The target is a cytosolic protein from Bacillaceae, and the sequence used may be only one domain of it.

Target sequence: MAVVEWESCLQYCDRRKLAVVKEKGREIRFVNEGEKRVALYRVDGCLIQEGVKCDFLFLVIEGEQAFFIELKGSDLVEAVRQIMRTVEQLGKKLSGYRFEGRIIMTRVRTPNVKSTDRIKLEKMLRRTGGSLAVKVNWDEVEV

Starting nanobody, with residues numbered sequentially along the chain: QVQLQESGGGLVQAGGSLRLSCAASGNISNIPYMGWYRQAPGKEREFVAAIIPFDRKDYADSVKGRFTISRDNAKNTVYLQMNSLKPEDTAVYYCASSAGGYWGQGTQVTVSS

This is the structural model for those sequences.
């Protein structure tokens, strides 16, 4: 059976100065004044077809940064799990990258104590030099 | 640190083909970015083609449909197949990777009419 070329998970790879990832009133903007080569991948239904996963992966290729992006309504616990599972599945393909987690929420209903999964994810990201950020409605990152 | 060595350049007539090789000193199967750049005399170095994370390929508009990048992980080698060559493809071609950040010495490609 011949291998069928299927739809690319890569949305773009270029030197754009501003990259915007948005869905239903939630967005994250990447300000790329240095014109580094950047790429956007759709993860959900593409790089990872089944199971728990985040929405998008944004790479700063010439800066070796990887942003795992979840655009979520109000379920922070699930958003954390989605990023954590995505890092676990894709992380070895991104050797040498600093992993950043970005959760953009419509609403944040944060418990008083961080969940076990959030603590684990933060540690996973910190080992690469990265961190987790949770924002309401929008975020802007200079890369 | 991965060291890179380019080879396969030469003199070729317009319309011809060449295949460039980039041999790496170590295992490339886990390297997320391997690419080709070129520099003509008096011009800035420009992007030609790359294998980017998740085995996707990216090409400069000027070479799409004519050049093909590929990787052989068993041989730790990245290839650039260049077909339908034009005089404006004349340049020194360089291989680069995200692991180690070093350029090779380059391989000269000269396309004559």
């Amino acid at each position: 059976m011949a291998v069928v070329e299927w739809e690319s998970c890569l949305q773009y790879c270029d030197r754009r100065k501003l990259a915007v990832v948005k869905e239903k009133g939630r967005e994250i903007r990447f300000v790329n004044e240095g014109e580094k080569r950047v790429a956007l991948y759709r993860v959900d239904g593409c790089l990872i077809q089944e199971g728990v996963k985040c929405d998008f992966l944004f790479l700063v290729i010439e800066g070796e940064q990887a942003f795992f992006i979840e655009l979520k309504g109000s379920d922070l616990v699930e958003a954390v799990r989605q990023i954590m599972r995505t890092v676990e599945q894709l992380g070895k393909k991104l050797s040498g990258y600093r992993f950043e987690g970005r959760i953009i929420m419509t609403r944040v209903r944060t418990p008083n104590v961080k969940s076990t999964d959030r603590i684990k994810l933060e540690k996973m990201l910190r080992r690469t030099g990265g961190s987790l950020a949770v924002k309401v409605n929008w975020d802007e990152v200079e890369v | 640190q991965v060291q890179l060595q380019e080879s396969g350049g030469g003199l070729v007539q317009a319309g011809g083909s060449l295949r460039l090789s980039c041999a790496a000193s170590g295992n490339i199967s886990n390297i997320p970015y391997m690419g080709w750049y070129r520099q003509a005399p008096g011009k800035e170095r420009e992007f030609v083609a790359a294998i980017i994370p998740f085995d996707r390929k990216d090409y400069a508009d000027s070479v799409k449909g004519r050049f093909t990048i590929s990787r052989d992980n068993a041989k730790n080698t990245v290839y650039l197949q260049m077909n339908s060559l034009k005089p404006e493809d004349t340049a020194v071609y360089y291989c680069a990777s995200s692991a180690g950040g070093y350029w090779g010495q380059g391989t000269q490609v000269t396309v004559s009419s």

All structures and outcomes described here were computed by a structure prediction model, and none has been tested by experiment.

The first design carried the mutation Arg56 to Thr, in CDR2 of the nanobody. In the starting design, Arg56 made only marginal contact with the target's Ser8, Cys9, Leu10 and Tyr41. When introduced into this binder, Arg56 to Thr was predicted to improve binding to the target, and it was carried forward as the working design. Thr56 packed against the target's Trp6 and Glu7 and formed a hydrogen bond with Tyr41, while the binder's Phe54 gained contact with Trp6. A likely reason is that a small side chain with a hydroxyl group can sit close to this surface, where the long, charged arginine found no firm partner.

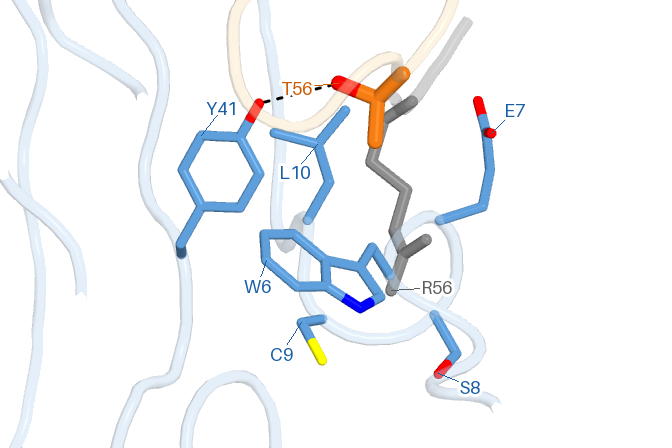
Close-up of Arg56 to Thr, with the old side chain in gray, the new one in orange and the target's Trp6, Glu7, Ser8, Cys9, Leu10 and Tyr41 in blue. Here and below, any dashes link polar atoms that lie close in one sampled model; the text goes by what most predictions agree on, which may be fewer bonds.

The next design carried Pro53 to Val, also in CDR2. Pro53 packed against the target's Leu59 and Leu94, and its backbone formed a hydrogen bond with Tyr41. Change: Pro53 to Val. Predicted effect on the binder's hold on the target: much looser. The mutation was dropped. Val53 could not be placed with confidence, so there are no new contacts to compare. Both residues are nonpolar, so a loss of hydrophobic character does not account for the result, and the contacts leave it unexplained.

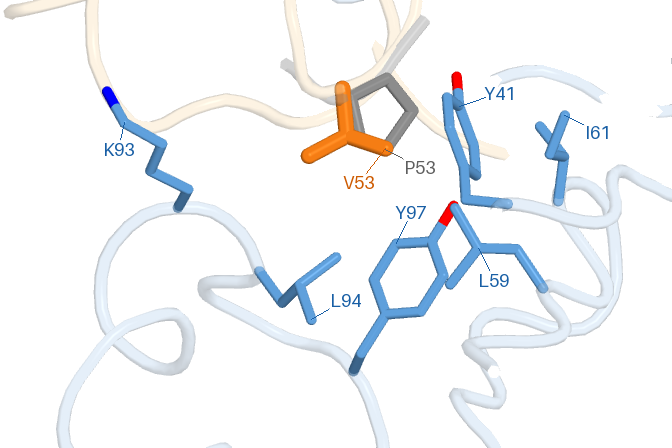
Close-up of Pro53 to Val, with the target's Tyr41, Leu59, Ile61, Lys93, Leu94 and Tyr97.

Two neighboring CDR2 mutations were then made together: Thr56 to Ser and Lys57 to Arg. In the working design, Thr56 packed against the target's Trp6 and Glu7 and was hydrogen bonded to Tyr41, while Lys57 made a backbone hydrogen bond to Glu7. What Thr56 to Ser with Lys57 to Arg does to binding, according to the prediction, is strengthen it, and the pair became part of the working design. Ser56 kept the hydrogen bond to Tyr41 and packed against that residue instead of Trp6 and Glu7. Arg57 formed a salt bridge with Glu7. The pairing of opposite charges probably helped, but the two mutations were not tested separately, so neither can be given the credit.

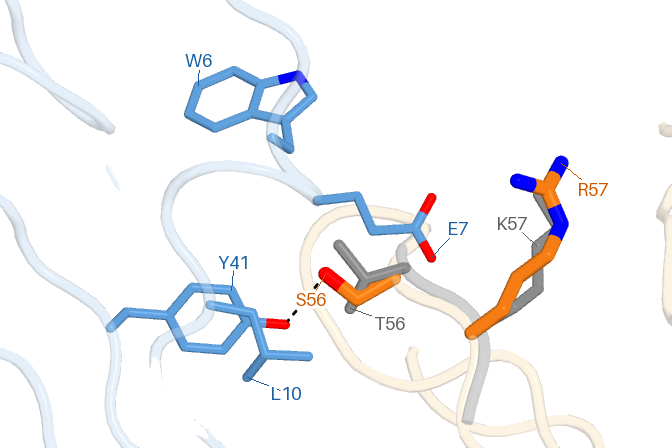
Close-up of Thr56 to Ser and Lys57 to Arg, with the target's Trp6, Glu7, Leu10 and Tyr41.

Another CDR2 pair followed: Ile52 to Val and Arg57 to Lys. Ile52 packed against the target's Cys13 and Ile61, and Arg57 held the salt bridge with Glu7. Predicted interface for Ile52 to Val with Arg57 to Lys against the target: far worse than that of the working design, which was therefore kept unchanged. Val52 retained only Ile61, and Lys57 merely grazed Leu10, leaving Glu7 without its charged partner. The binder's Asp58 also lost its packing against the target's Arg37. The smaller side chain at 52 and the missing salt bridge at 57 may both have contributed, but their shares cannot be separated.

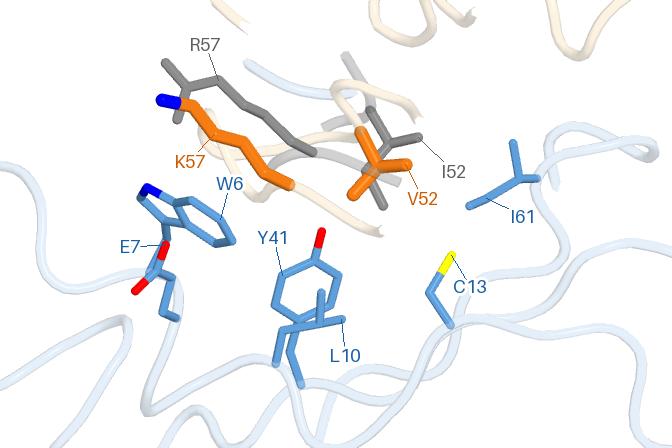
Close-up of Ile52 to Val and Arg57 to Lys, with the target's Trp6, Glu7, Leu10, Cys13, Tyr41 and Ile61.

Attention moved to CDR3 with Ser98 to Arg. Ser98 was near the target's Glu64 but made little contact with it. When introduced into this binder, Ser98 to Arg was predicted to improve binding to the target, and the working design was updated to include it. Arg98 packed against Glu64 and formed a salt bridge with it, and the binder's Pro32 gained contact with the target's Leu94. The simplest inference is that a long, positively charged side chain could reach and pair with an acidic residue that the short, neutral serine had left largely unused.

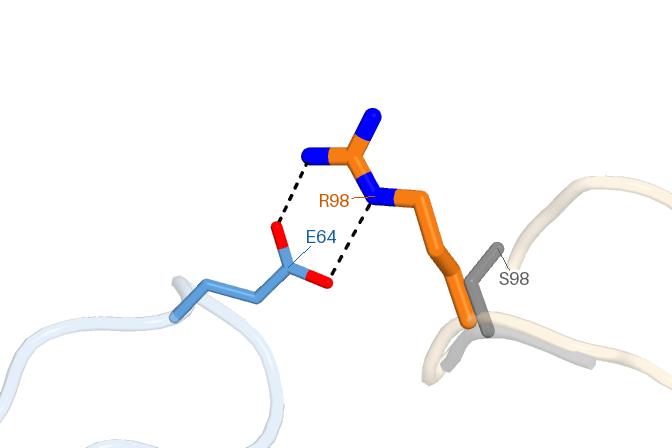
Close-up of Ser98 to Arg, with the target's Glu64.

The following design carried Phe54 to Leu in CDR2. Phe54 had a broad set of contacts, packing against the target's Trp6, Tyr41, Leu47, Leu57, Leu90, Lys93 and Leu94. Change: Phe54 to Leu. Predicted effect on the binder's hold on the target: tighter. The mutation was carried forward. Leu54 touched fewer residues, keeping Trp6, Tyr41, Leu47 and Lys93. Around it, Ile52 gained Leu10, Pro53 gained Tyr97 and Ser56 gained Glu7, although Pro32 lost Ser95. The smaller hydrophobic side chain may have let its neighbors settle closer to the target, which would offset its own lost contacts.

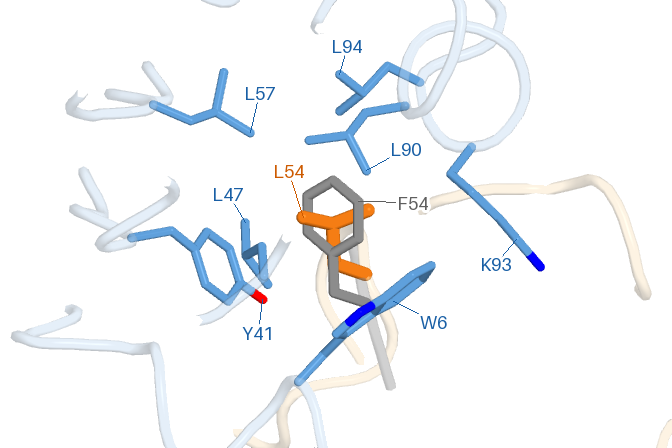
Close-up of Phe54 to Leu, with the target's Trp6, Tyr41, Leu47, Leu57, Leu90, Lys93 and Leu94.

Next came a pair at adjacent charged positions in CDR2: Arg57 to Asn and Asp58 to Phe. Arg57 packed against the target's Glu7 and bound it through both a salt bridge and a backbone hydrogen bond. Asp58 packed against Cys13 and Arg37 and formed a salt bridge with Arg37. What Arg57 to Asn with Asp58 to Phe does to binding, as modelled, is weaken it severely, and the working design stayed as it was. Asn57 had only slight contact with Glu7. Phe58 still packed against Cys13 and Arg37, and Pro53 gained Ile61, but both salt bridges were gone. Their loss is a plausible cause, though the design does not show which mattered more.

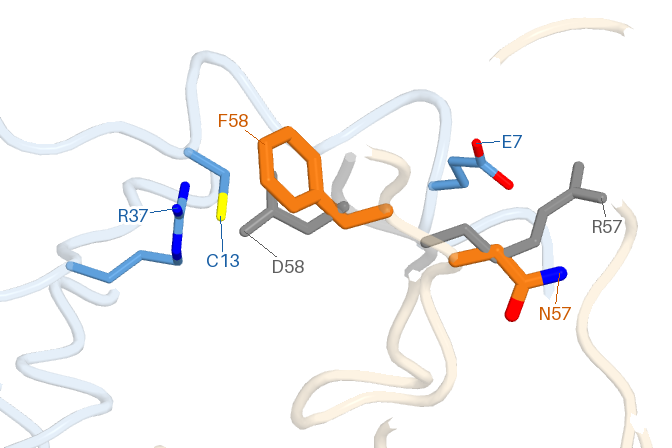
Close-up of Arg57 to Asn and Asp58 to Phe, with the target's Glu7, Cys13 and Arg37.

Leu54 to Ile and Ser56 to Met were then combined. Leu54 packed against the target's Trp6, Tyr41, Leu47 and Lys93, while Ser56 packed against Glu7 and was hydrogen bonded to Tyr41. Predicted interface for Leu54 to Ile with Ser56 to Met against the target: far worse than that of the working design, so neither mutation was kept. Neither new side chain could be placed reliably. Methionine is larger than serine and lacks its hydroxyl group, which may have hurt, but the contacts do not settle the cause or divide it between the two positions.

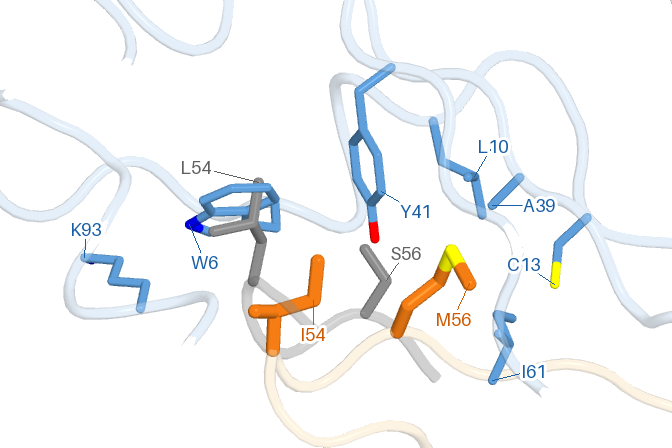
Close-up of Leu54 to Ile and Ser56 to Met, with the target's Trp6, Leu10, Cys13, Ala39, Tyr41, Ile61 and Lys93.

The design after that carried Arg98 to Tyr in CDR3, at the position that formed the salt bridge with the target's Glu64. When introduced into this binder, Arg98 to Tyr was predicted to impair binding to the target, and Arg98 was retained. Tyr98 still packed against Glu64 but formed no salt bridge. This suggests that the positive charge of arginine mattered here, and that contact from a neutral aromatic ring did not replace it.

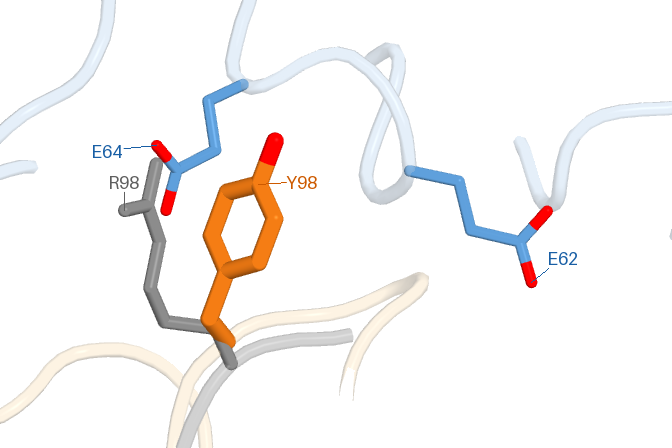
Close-up of Arg98 to Tyr, with the target's Glu62 and Glu64.

Position 54 was revisited with Leu54 to Asn. The leucine lay against the target's Trp6, Tyr41, Leu47 and Lys93. Change: Leu54 to Asn. Predicted effect on the binder's hold on the target: much looser. The working design kept its leucine. No dependable position was predicted for Asn54, so its contacts cannot be described. A polar side chain is probably a poor match for surroundings that are largely hydrophobic and aromatic.

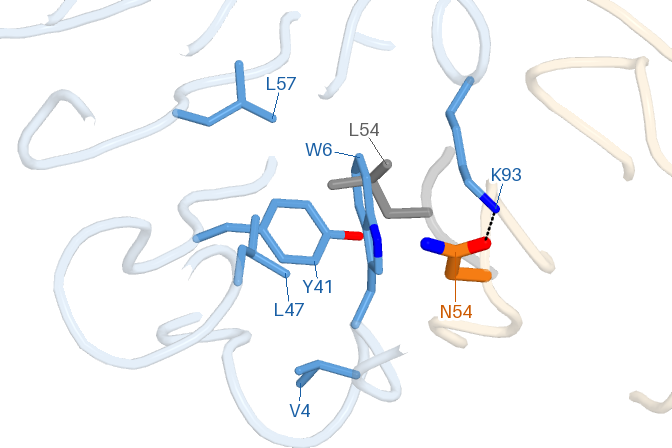
Close-up of Leu54 to Asn, with the target's Val4, Trp6, Tyr41, Leu47, Leu57 and Lys93.

Ser56 to Glu was tested next. Ser56 packed against the target's Glu7 and shared a hydrogen bond with Tyr41. What Ser56 to Glu does to binding, by prediction, is weaken it greatly, and the mutation was not carried forward. The model gave no trustworthy placement for Glu56. Introducing a negative charge close to the target's own Glu7 would be expected to cause repulsion, which is a reasonable but unconfirmed explanation.

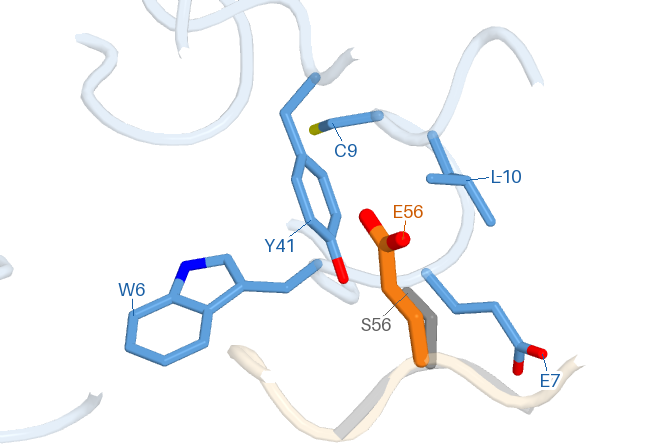
Close-up of Ser56 to Glu, with the variant laid onto the earlier design's pose and the target's Trp6, Glu7, Cys9, Leu10 and Tyr41 shown.

A larger aromatic side chain was then placed at position 54 with Leu54 to Trp, again replacing the contacts with the target's Trp6, Tyr41, Leu47 and Lys93. Predicted interface for Leu54 to Trp against the target: far worse than that of the working design, which remained in place. Trp54 packed against Tyr41, Leu47, Leu57, Leu90, Lys93 and Leu94, but no longer against Trp6. Pro53 lost Tyr97, and Ser56 lost both its packing against Glu7 and its hydrogen bond to Tyr41. The bulk of tryptophan may have displaced these neighbors, at a cost its own wider contacts did not repay.

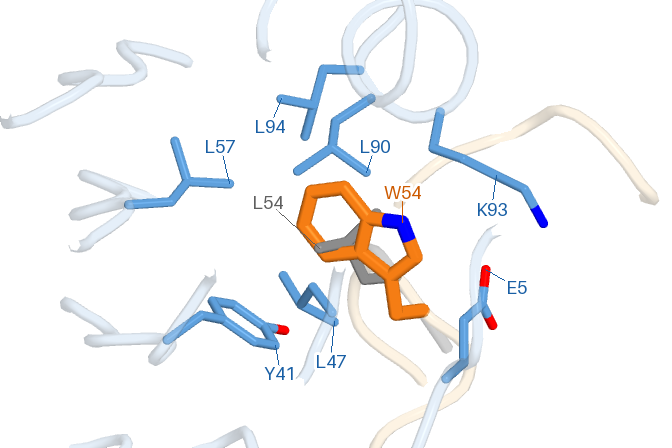
Close-up of Leu54 to Trp, with the target's Glu5, Tyr41, Leu47, Leu57, Leu90, Lys93 and Leu94.

In CDR1, the mutation was Pro32 to Asp. Pro32 packed against the target's Tyr97. When introduced into this binder, Pro32 to Asp was predicted to impair binding to the target badly, and the proline was kept. Asp32 lost Tyr97 and only brushed Leu94 and Ser95. A charged side chain is likely a poor substitute for a nonpolar one against an aromatic residue, and no compensating salt bridge appeared.

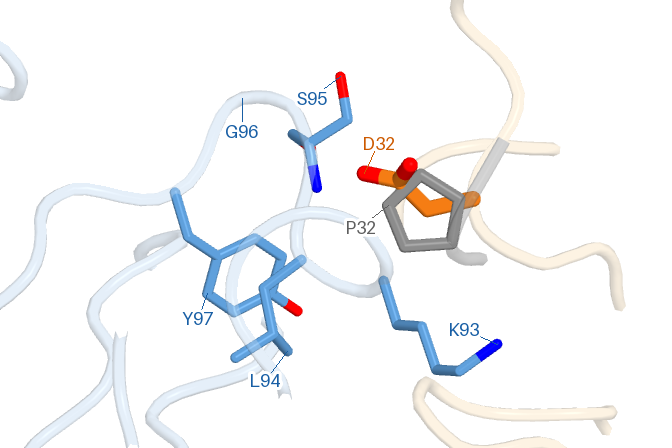
Close-up of Pro32 to Asp, with the target's Lys93, Leu94, Ser95, Gly96 and Tyr97.

Ala99 to Arg returned to CDR3. Ala99 packed against the target's Ile61 and Glu62. Change: Ala99 to Arg. Predicted effect on the binder's hold on the target: much looser. The working design was left unaltered. Arg99 kept its packing against Glu62 but lost Ile61, and no salt bridge with Glu62 was predicted. The likely difficulty is size: a long, charged side chain had to occupy a place where a small, nonpolar one had fitted.

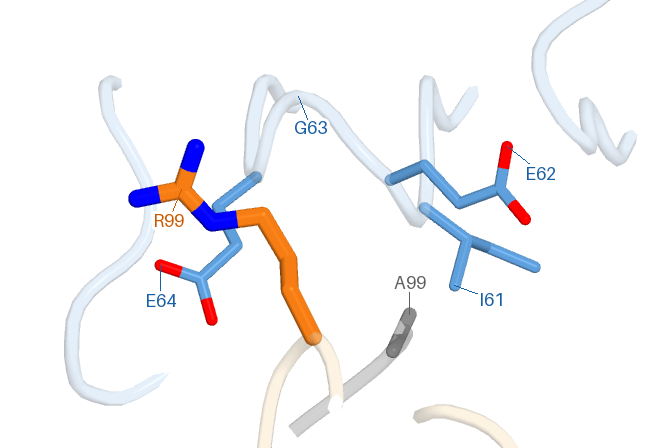
Close-up of Ala99 to Arg, with the target's Ile61, Glu62, Gly63 and Glu64.

The last design carried Ser56 to Asn, again at the position that packed against the target's Glu7 and was hydrogen bonded to Tyr41. What Ser56 to Asn does to binding is, on the prediction, weaken it, and Ser56 was retained. Asn56 itself gained contacts: it packed against Trp6 and Leu10, kept the hydrogen bond to Tyr41 and added one to the backbone of Glu7. However, the binder's Arg57 lost its salt bridge and its backbone hydrogen bond to Glu7. The larger side chain may therefore have gained its contacts at the expense of a charged pair beside it.

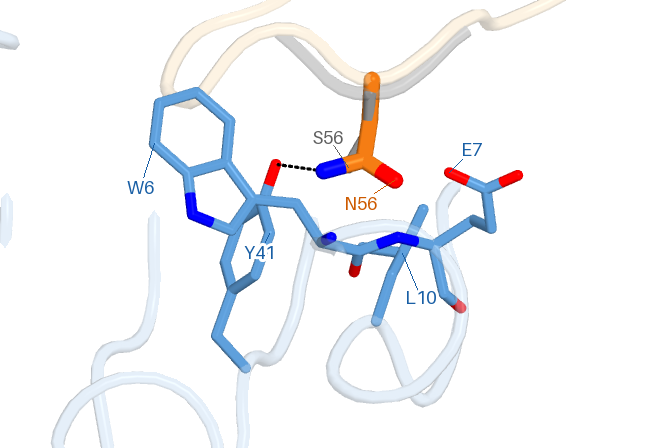
Close-up of Ser56 to Asn, with the target's Trp6, Glu7, Leu10 and Tyr41.

The best design overall was the one reached with Phe54 to Leu. It differs from the starting nanobody by Phe54 to Leu, Arg56 to Ser, Lys57 to Arg and Ser98 to Arg, and it is predicted to bind far better than that starting point.

Best design: QVQLQESGGGLVQAGGSLRLSCAASGNISNIPYMGWYRQAPGKEREFVAAIIPLDSRDYADSVKGRFTISRDNAKNTVYLQMNSLKPEDTAVYYCASRAGGYWGQGTQVTVSS

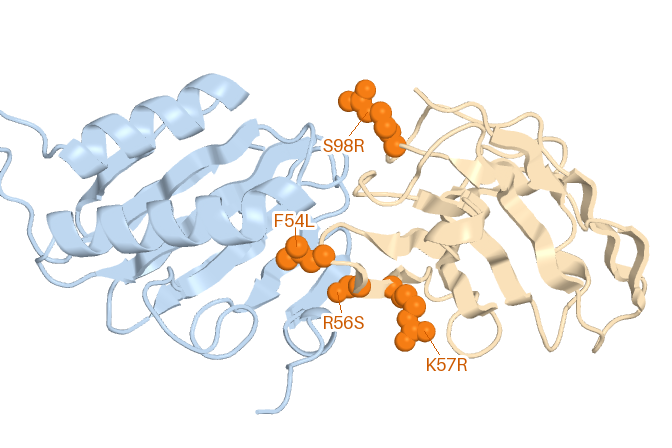
The whole final complex, with the target in pale blue, the binder in pale orange and the side chains that differ from the start as orange spheres.

For this target, the predictions favor a binder whose CDR2 carries most of the interface. Position 54 calls for a medium-sized hydrophobic side chain against the target's Trp6, Tyr41, Leu47 and Lys93: leucine was preferred to phenylalanine, and both tryptophan and asparagine fared much worse. Isoleucine there failed only in combination with another mutation, so it remains unresolved. Position 56 favors a small side chain with a hydroxyl group, near Tyr41 and Glu7. Asparagine and glutamate were both disfavored, the latter strongly, while serine's advantage over threonine was never isolated from the change at 57.

Charge is best placed opposite its partner. Arginine at 98 suits the target's Glu64, as the results with serine and tyrosine both indicate. Arginine at 57 opposite Glu7 and aspartate at 58 opposite Arg37 appear valuable, but every test of them involved a second mutation. The same caution applies to isoleucine at 52. Proline is favored at 53 over valine and at 32 over aspartate, and alanine at 99 over arginine, even though Glu62 is close by.

The predictions advise against oversized side chains at 54 and 99, negative charge at 56 or 32, and any change that breaks the pairing with Glu7 or Glu64. They also caution against counting contacts alone: Leu54 touched fewer residues than Phe54 in a better design, while Trp54 and Asn56 reached more of the target than the residues they replaced, yet disturbed their neighbors and gave worse ones.